User: What chemical problem does this site pose for an antibody?

Advisor: It mixes exposed hydrophobic side chains with small polar groups, acidic residues and a glycine-rich loop that offers mostly backbone. A binder has to cover the greasy part while finding partners for the polar atoms around it. The target is an acyl carrier protein from a Gemmatimonadales bacterium.

User: Here are the sequences.

Target: MGDESRISSRVRQLLAQVLDVPPDSIGPGFSADSTGGWTSLNHLMLVSQLESEFEVVFSNQEIGELTSFTAIIEALGRRLDAGT

Starting antibody Fv: VH: DVQLQESGPSLVKPSQTLSLTCSVTGDSVSSGHWSWIRKFPGNRLEYMGYVLLRGRTDYNPSLKSRISITRDTSKNQYYLDLNSVTTEDTATYYCANVKLDYWGQGTLVTVSA VL: DIVLTQSPATLSVTPGNSVSLSCRASQSIRNNLHWYQQKSHESPRLLIKAASTLVSGIPSRFSGSGSGTDFTLSINSVETEDFGMYFCQQERGLPPTFGGGTKLEIK

Structure prediction before any mutation:
Amino acid sequence: MGDESRISSRVRQLLAQVLDVPPDSIGPGFSADSTGGWTSLNHLMLVSQLESEFEVVFSNQEIGELTSFTAIIEALGRRLDAGT
Amino acid sequence: DVQLQESGPSLVKPSQTLSLTCSVTGDSVSSGHWSWIRKFPGNRLEYMGYVLLRGRTDYNPSLKSRISITRDTSKNQYYLDLNSVTTEDTATYYCANVKLDYWGQGTLVTVSA
Amino acid sequence: DIVLTQSPATLSVTPGNSVSLSCRASQSIRNNLHWYQQKSHESPRLLIKAASTLVSGIPSRFSGSGSGTDFTLSINSVETEDFGMYFCQQERGLPPTFGGGTKLEIK
């Protein structure tokens, strides 16, 4: 199992926990627009948990763009490739 | 079970800083998201602000330059500081988690000369 | 800020009768509305989350409905323990905001 699949699995778990949805409902089209429970408050909670889980700090611009499963995975990929 | 308890003065003079403590048991302050809410006379509720994981804060714009929410993970507590209070800040203050599942009992703070 | 308007301000009811409480939002909040009960000298208690989801431990006589801008809390066959204040709260926008409350009192 590669690092990309581990990132995807961990992100899926965090999304499921914060948004109170089944992990199986989280696929490539999963987004704030498609998910009623992805409120502004839950978004900030999610960002904080992602930063803690992956030991990264997102910029304000990135925080506003972390609005889908794929966007989150892509942003984490960039951060982890860049190092600390 | 998570429990929250407010503590602090019940009387504060105008222009002073209102400082309250929330003691958290049953969970770690460093692993949760915590807020302050107040209820004015006449039953109006106001979400004052919160501190999230890793210490990120956000405040109600109505309070922005006057409010500070901080935490002390070694004491398992988080705090409210409200500067330059007036009688309009008289309210019952509650600590709660950000999602408002758990509330403290509330503490009445009166601002009076 | 997203304004929540609750009506009526006061609702008098004889125990055993059913009531409905209204909450209207100034803009769509989808289903991101929660209902709280607060009795005298107590902290608020969450009753309904996400417009219609009954919280564990809350009596089934409570129910919620609505989406977008119009929301209703219904209490089927009001009991004496139900009297008190009821607040709606939204978490769609920041800051989270509350309605002005409906006082449910004995007729």

How should I read the positions and results?

Advisor: Numbering is sequential along each chain. H: and L: mark the antibody's heavy and light chains, and target residues have no prefix. All structures are predicted, and every binding outcome is computed from their interfaces rather than measured. Each mutation is made on the best design so far and compared with it.

User: What happens in the first trial, N to K at position L:32?

Advisor: It is predicted to impair binding severely, so the starting design stays. In CDR-L1, L:N32 hydrogen-bonds to the backbone of G36 and rests against T39. Lysine yields no reliable model of the complex, so its contacts cannot be read.

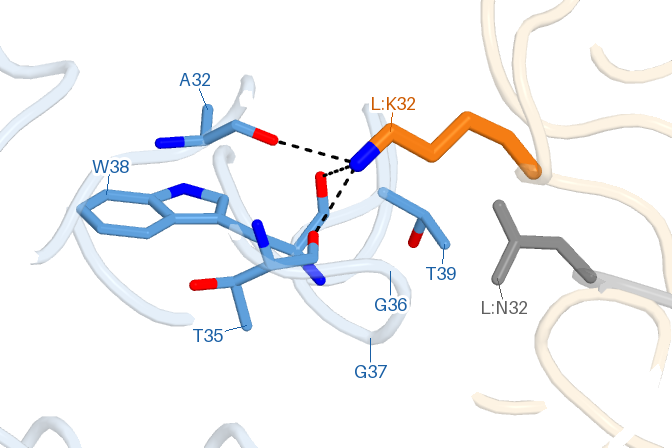
N to K at position L:32 near G36 and T39, with the old side chain gray, the new one orange and target residues blue. The close-ups each come from a single predicted structure, whose polar contacts are dashed; the discussion ignores those that don't recur across predictions.

User: And R to M at position L:92?

Advisor: This is predicted to improve binding and becomes the best design so far. The CDR-L3 arginine hydrogen-bonds to S40 through its backbone, whereas methionine only grazes T39 and S40. Elsewhere, L:R30 gains a hydrogen bond to the G36 backbone, while H:Y50 and L:L94 lose touch with L44. The benefit may come from resettling against the loop, but the contacts give no clear explanation.

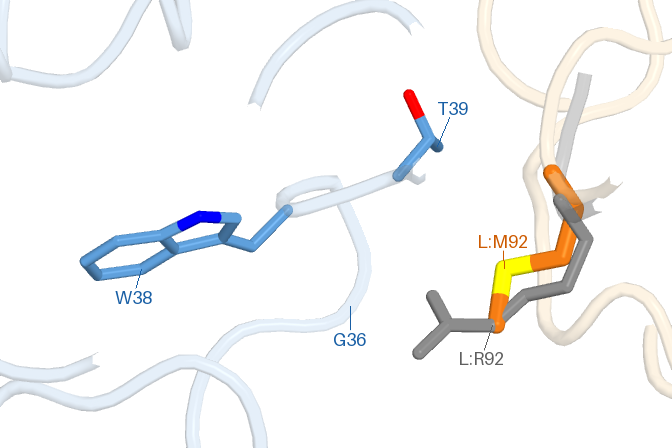
R to M at position L:92, with G36, W38 and T39.

User: What about R to Y at position H:56?

Advisor: The mutation is predicted to impair binding greatly and is dropped. H:R56, in CDR-H2, forms a salt bridge with E51, which tyrosine hardly reaches. Losing that charge pair is the likely cost.

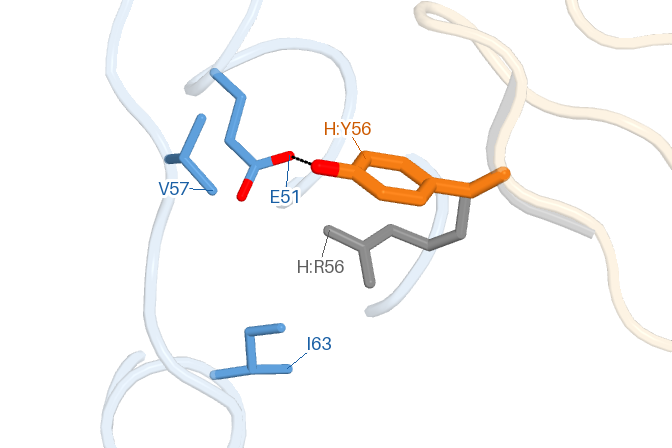
R to Y at position H:56, with E51, V57 and I63.

User: How does L to H at position H:53 fare?

Advisor: It too is predicted to impair binding sharply, so leucine stays. This CDR-H2 leucine lies against S48, Q49 and S52. Histidine adds a hydrogen bond to S48 but leaves S52, and L:R30 loses its bond to G36. A rigid ring may sit awkwardly on this helix.

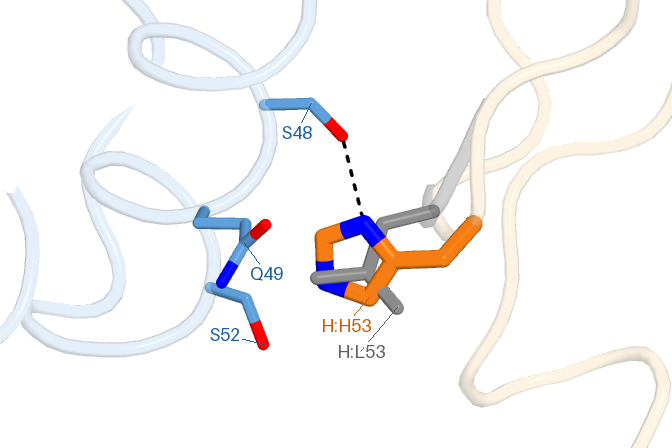
L to H at position H:53, with S48, Q49 and S52.

User: What does Y to F at position H:50 do?

Advisor: It is predicted to improve binding, and H:F50 is carried forward with L:M92. At this stage the CDR-H2 tyrosine touches only L41, while phenylalanine reaches both L41 and L44. H:R56 also gains a hydrogen bond to the F58 backbone. Removing the hydroxyl plausibly lets the ring settle against the two leucines without burying a polar group.

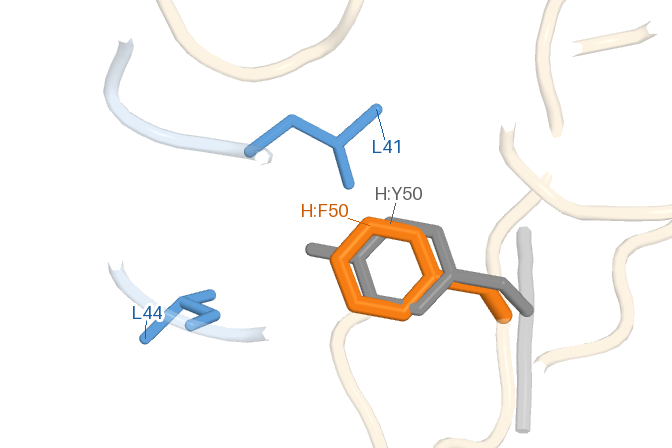
Y to F at position H:50, with L41 and L44.

User: And L to S at position H:52?

Advisor: Serine is predicted to impair binding and is not kept. The CDR-H2 leucine spans L44, M45 and S48. Serine offers only a hydrogen bond to S48, and neighboring H:L53 loses its hold on that residue. One polar contact apparently cannot replace the hydrophobic cover.

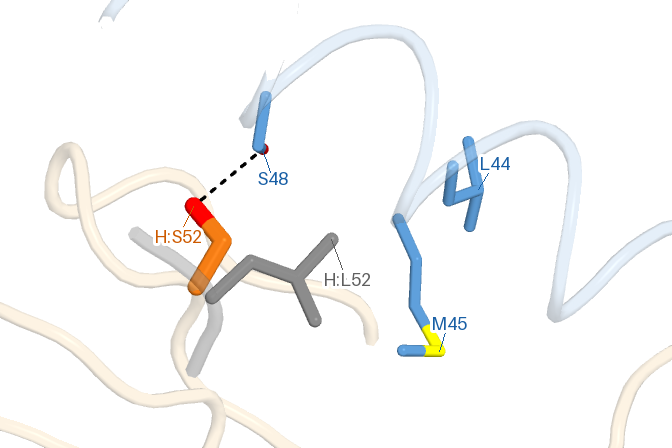
L to S at position H:52, with L44, M45 and S48.

User: What comes of L to I at position H:53?

Advisor: Predicted binding is essentially unchanged, so leucine remains. Isoleucine still lies against S48 and Q49, though the backbone hydrogen bond to S48 disappears, as does the one from H:R56 to F58. The position seems to tolerate a different aliphatic shape.

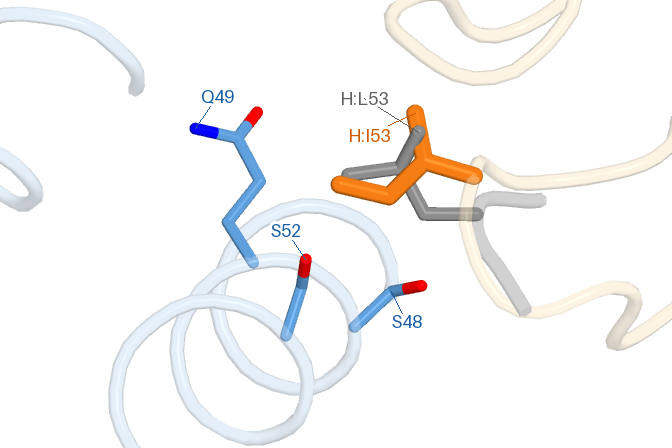
L to I at position H:53, with S48, Q49 and S52.

User: How about R to W at position H:56?

Advisor: This trial is predicted to impair binding, and arginine stays. Tryptophan finds hydrophobic contact with L44 and V47 but gives up the E51 salt bridge and the F58 backbone bond. As with tyrosine, an aromatic ring seems a poor substitute for the charge.

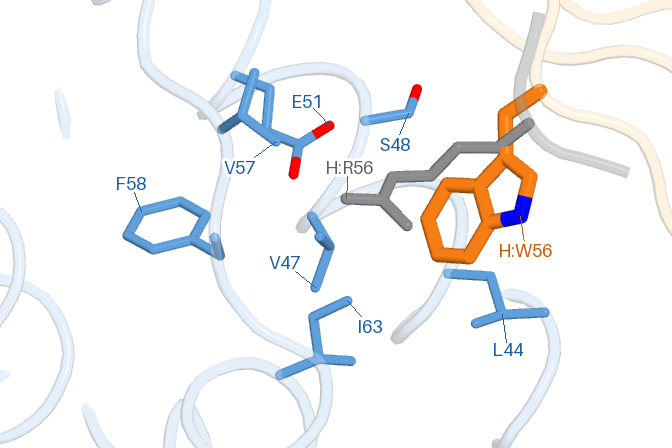
R to W at position H:56, with L44, V47, E51 and F58.

User: And L to M at position H:53?

Advisor: It leaves predicted binding about level and is not adopted. Methionine touches S48, Q49 and S52 but lacks leucine's backbone bond to S48. Like isoleucine, it appears to do much the same job as leucine.

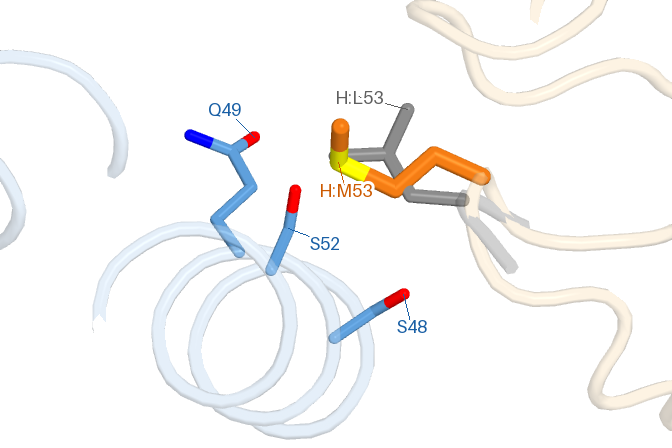
L to M at position H:53, with S48, Q49 and S52.

User: What is the result of R to S at position H:54?

Advisor: The mutation is predicted to improve binding and joins the best design so far. This CDR-H2 arginine lies along E51 and S52 and hydrogen-bonds to the E51 backbone, without forming a salt bridge. Serine tucks against S48 and hydrogen-bonds to E51. H:R56 gains further contact with E51, while H:L53 withdraws from S48 and Q49. A small hydrogen-bond donor may leave H:R56 more room beside the glutamate.

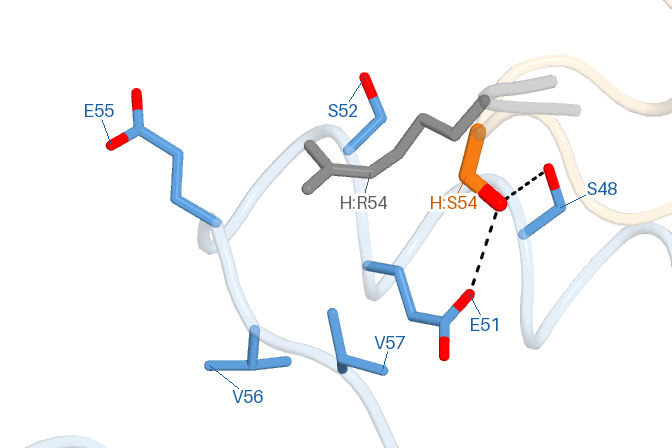
R to S at position H:54, with S48, E51 and S52.

User: What about N to Y at position L:32?

Advisor: Tyrosine is predicted to impair binding, so asparagine is retained. The ring keeps the contacts with G36 and T39, covers more of the loop and adds a hydrogen bond to the G37 backbone. However, L:E91 and L:M92 both lose their hold on T39. Extra bulk here probably displaces CDR-L3.

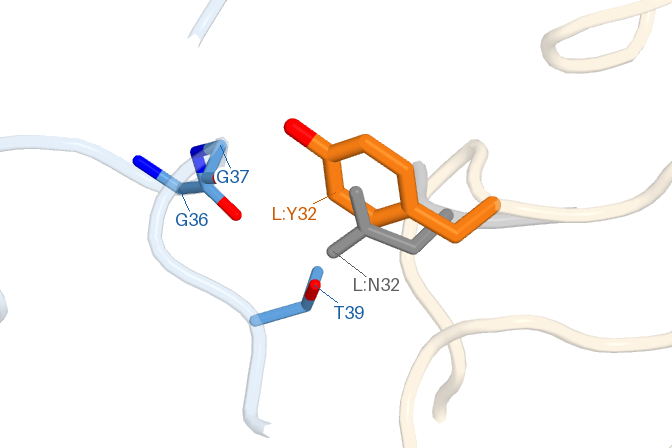
N to Y at position L:32, with G36, G37 and T39.

User: And L to I at position H:52?

Advisor: This is predicted to impair binding substantially and is discarded. Isoleucine keeps L44 and S48 but misses M45, as serine does. H:S54 also loses its hydrogen bond to E51, and L:L94 leaves L44. Branching next to the backbone may shift CDR-H2, so hydrophobicity alone seems insufficient.

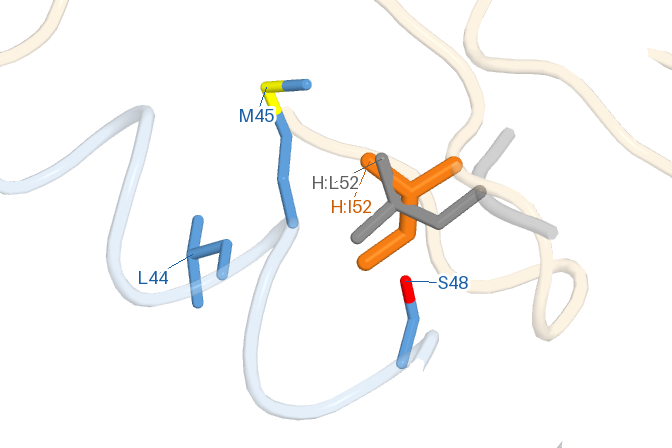
L to I at position H:52, with L44, M45 and S48.

User: How does L to F at position H:53 turn out?

Advisor: It is predicted to impair binding, and leucine stays. Leucine now touches only S52, while phenylalanine also reaches S48 and Q49. Those contacts do not explain the decline, though the histidine result also suggests that rings fit poorly here.

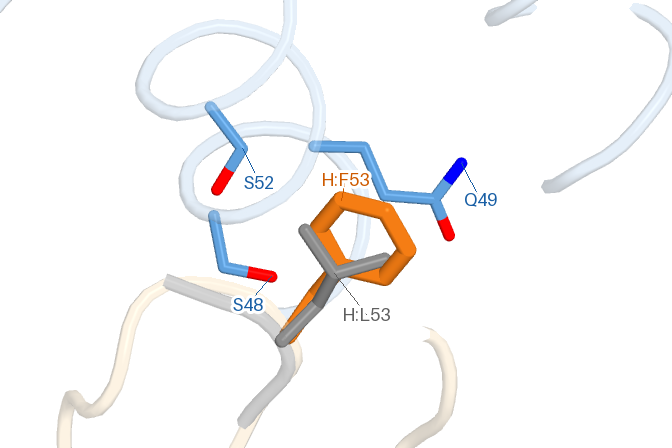
L to F at position H:53, with S48, Q49 and S52.

User: What does E to Y at position L:91 do?

Advisor: It is predicted to impair binding heavily and is left out. In CDR-L3, L:E91 lies against T39 and L41, with a backbone hydrogen bond to T39. Tyrosine keeps T39 but loses L41. H:K99 trades its bond to N42 for one to the V18 backbone, and L:M92 loses a backbone bond to S40 that it has by now regained. The ring probably disturbs this closely fitted region.

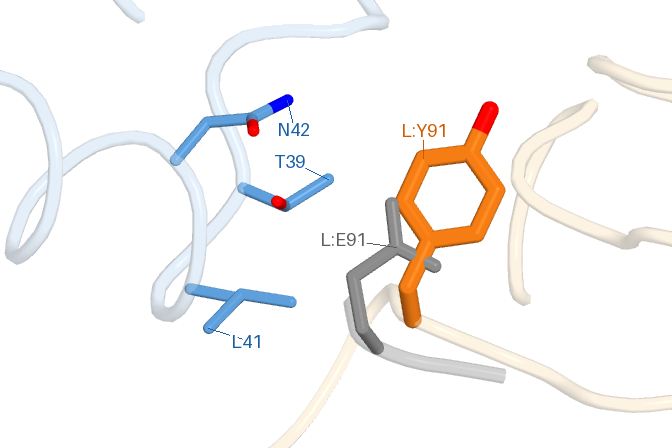
E to Y at position L:91, with T39, L41 and N42.

User: And S to D at position H:54?

Advisor: Aspartate is predicted to impair binding, so serine stays. It hydrogen-bonds to S48 but puts a negative charge near E51, where serine makes a hydrogen bond. H:R56 loses its bond to F58, and H:L52 leaves M45. Charge repulsion is the likely cause.

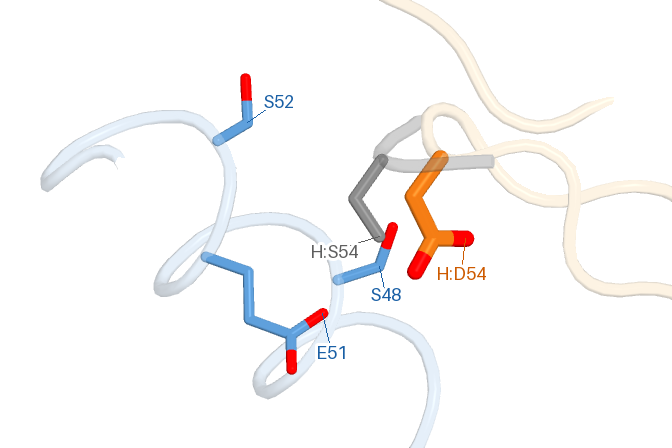
S to D at position H:54, with S48, E51 and S52.

User: Which design is best overall?

Advisor: The one carrying L:M92, H:F50 and H:S54, which is predicted to bind far better than the start and has a confidently modelled interface.

Final design: VH: DVQLQESGPSLVKPSQTLSLTCSVTGDSVSSGHWSWIRKFPGNRLEYMGFVLLSGRTDYNPSLKSRISITRDTSKNQYYLDLNSVTTEDTATYYCANVKLDYWGQGTLVTVSA VL: DIVLTQSPATLSVTPGNSVSLSCRASQSIRNNLHWYQQKSHESPRLLIKAASTLVSGIPSRFSGSGSGTDFTLSINSVETEDFGMYFCQQEMGLPPTFGGGTKLEIK

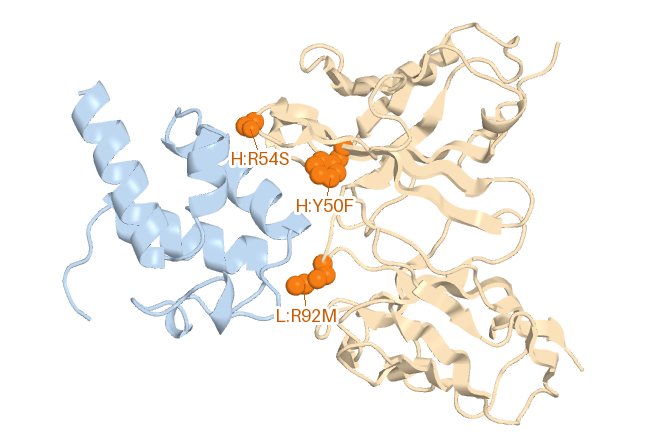
The final complex, with the target pale blue, the binder pale orange and side chains that differ from the start as orange spheres.

User: So what does this target want from a binder?

Advisor: The predictions favor well-fitted hydrophobic cover over L41, L44 and M45, supplied by phenylalanine at H:50 and leucine at H:52, alongside L:L94 and H:V98. At E51 they favor a positive charge at H:56 and a small neutral donor at H:54. Along G36 to S40, they favor the compact L:N32, glutamate at L:91 and methionine over arginine at L:92. H:53 accepts leucine, isoleucine or methionine.

The hydrogen bonds from H:H33 to Q49 and H:K99 to N42, and the salt bridge from L:K49 to D20, complete the modelled rim, though no trial mutates those residues.

The predictions disfavor rings at H:53, H:56 and L:91, longer or bulkier residues at L:32, serine or isoleucine at H:52, and an acid at H:54 beside E51.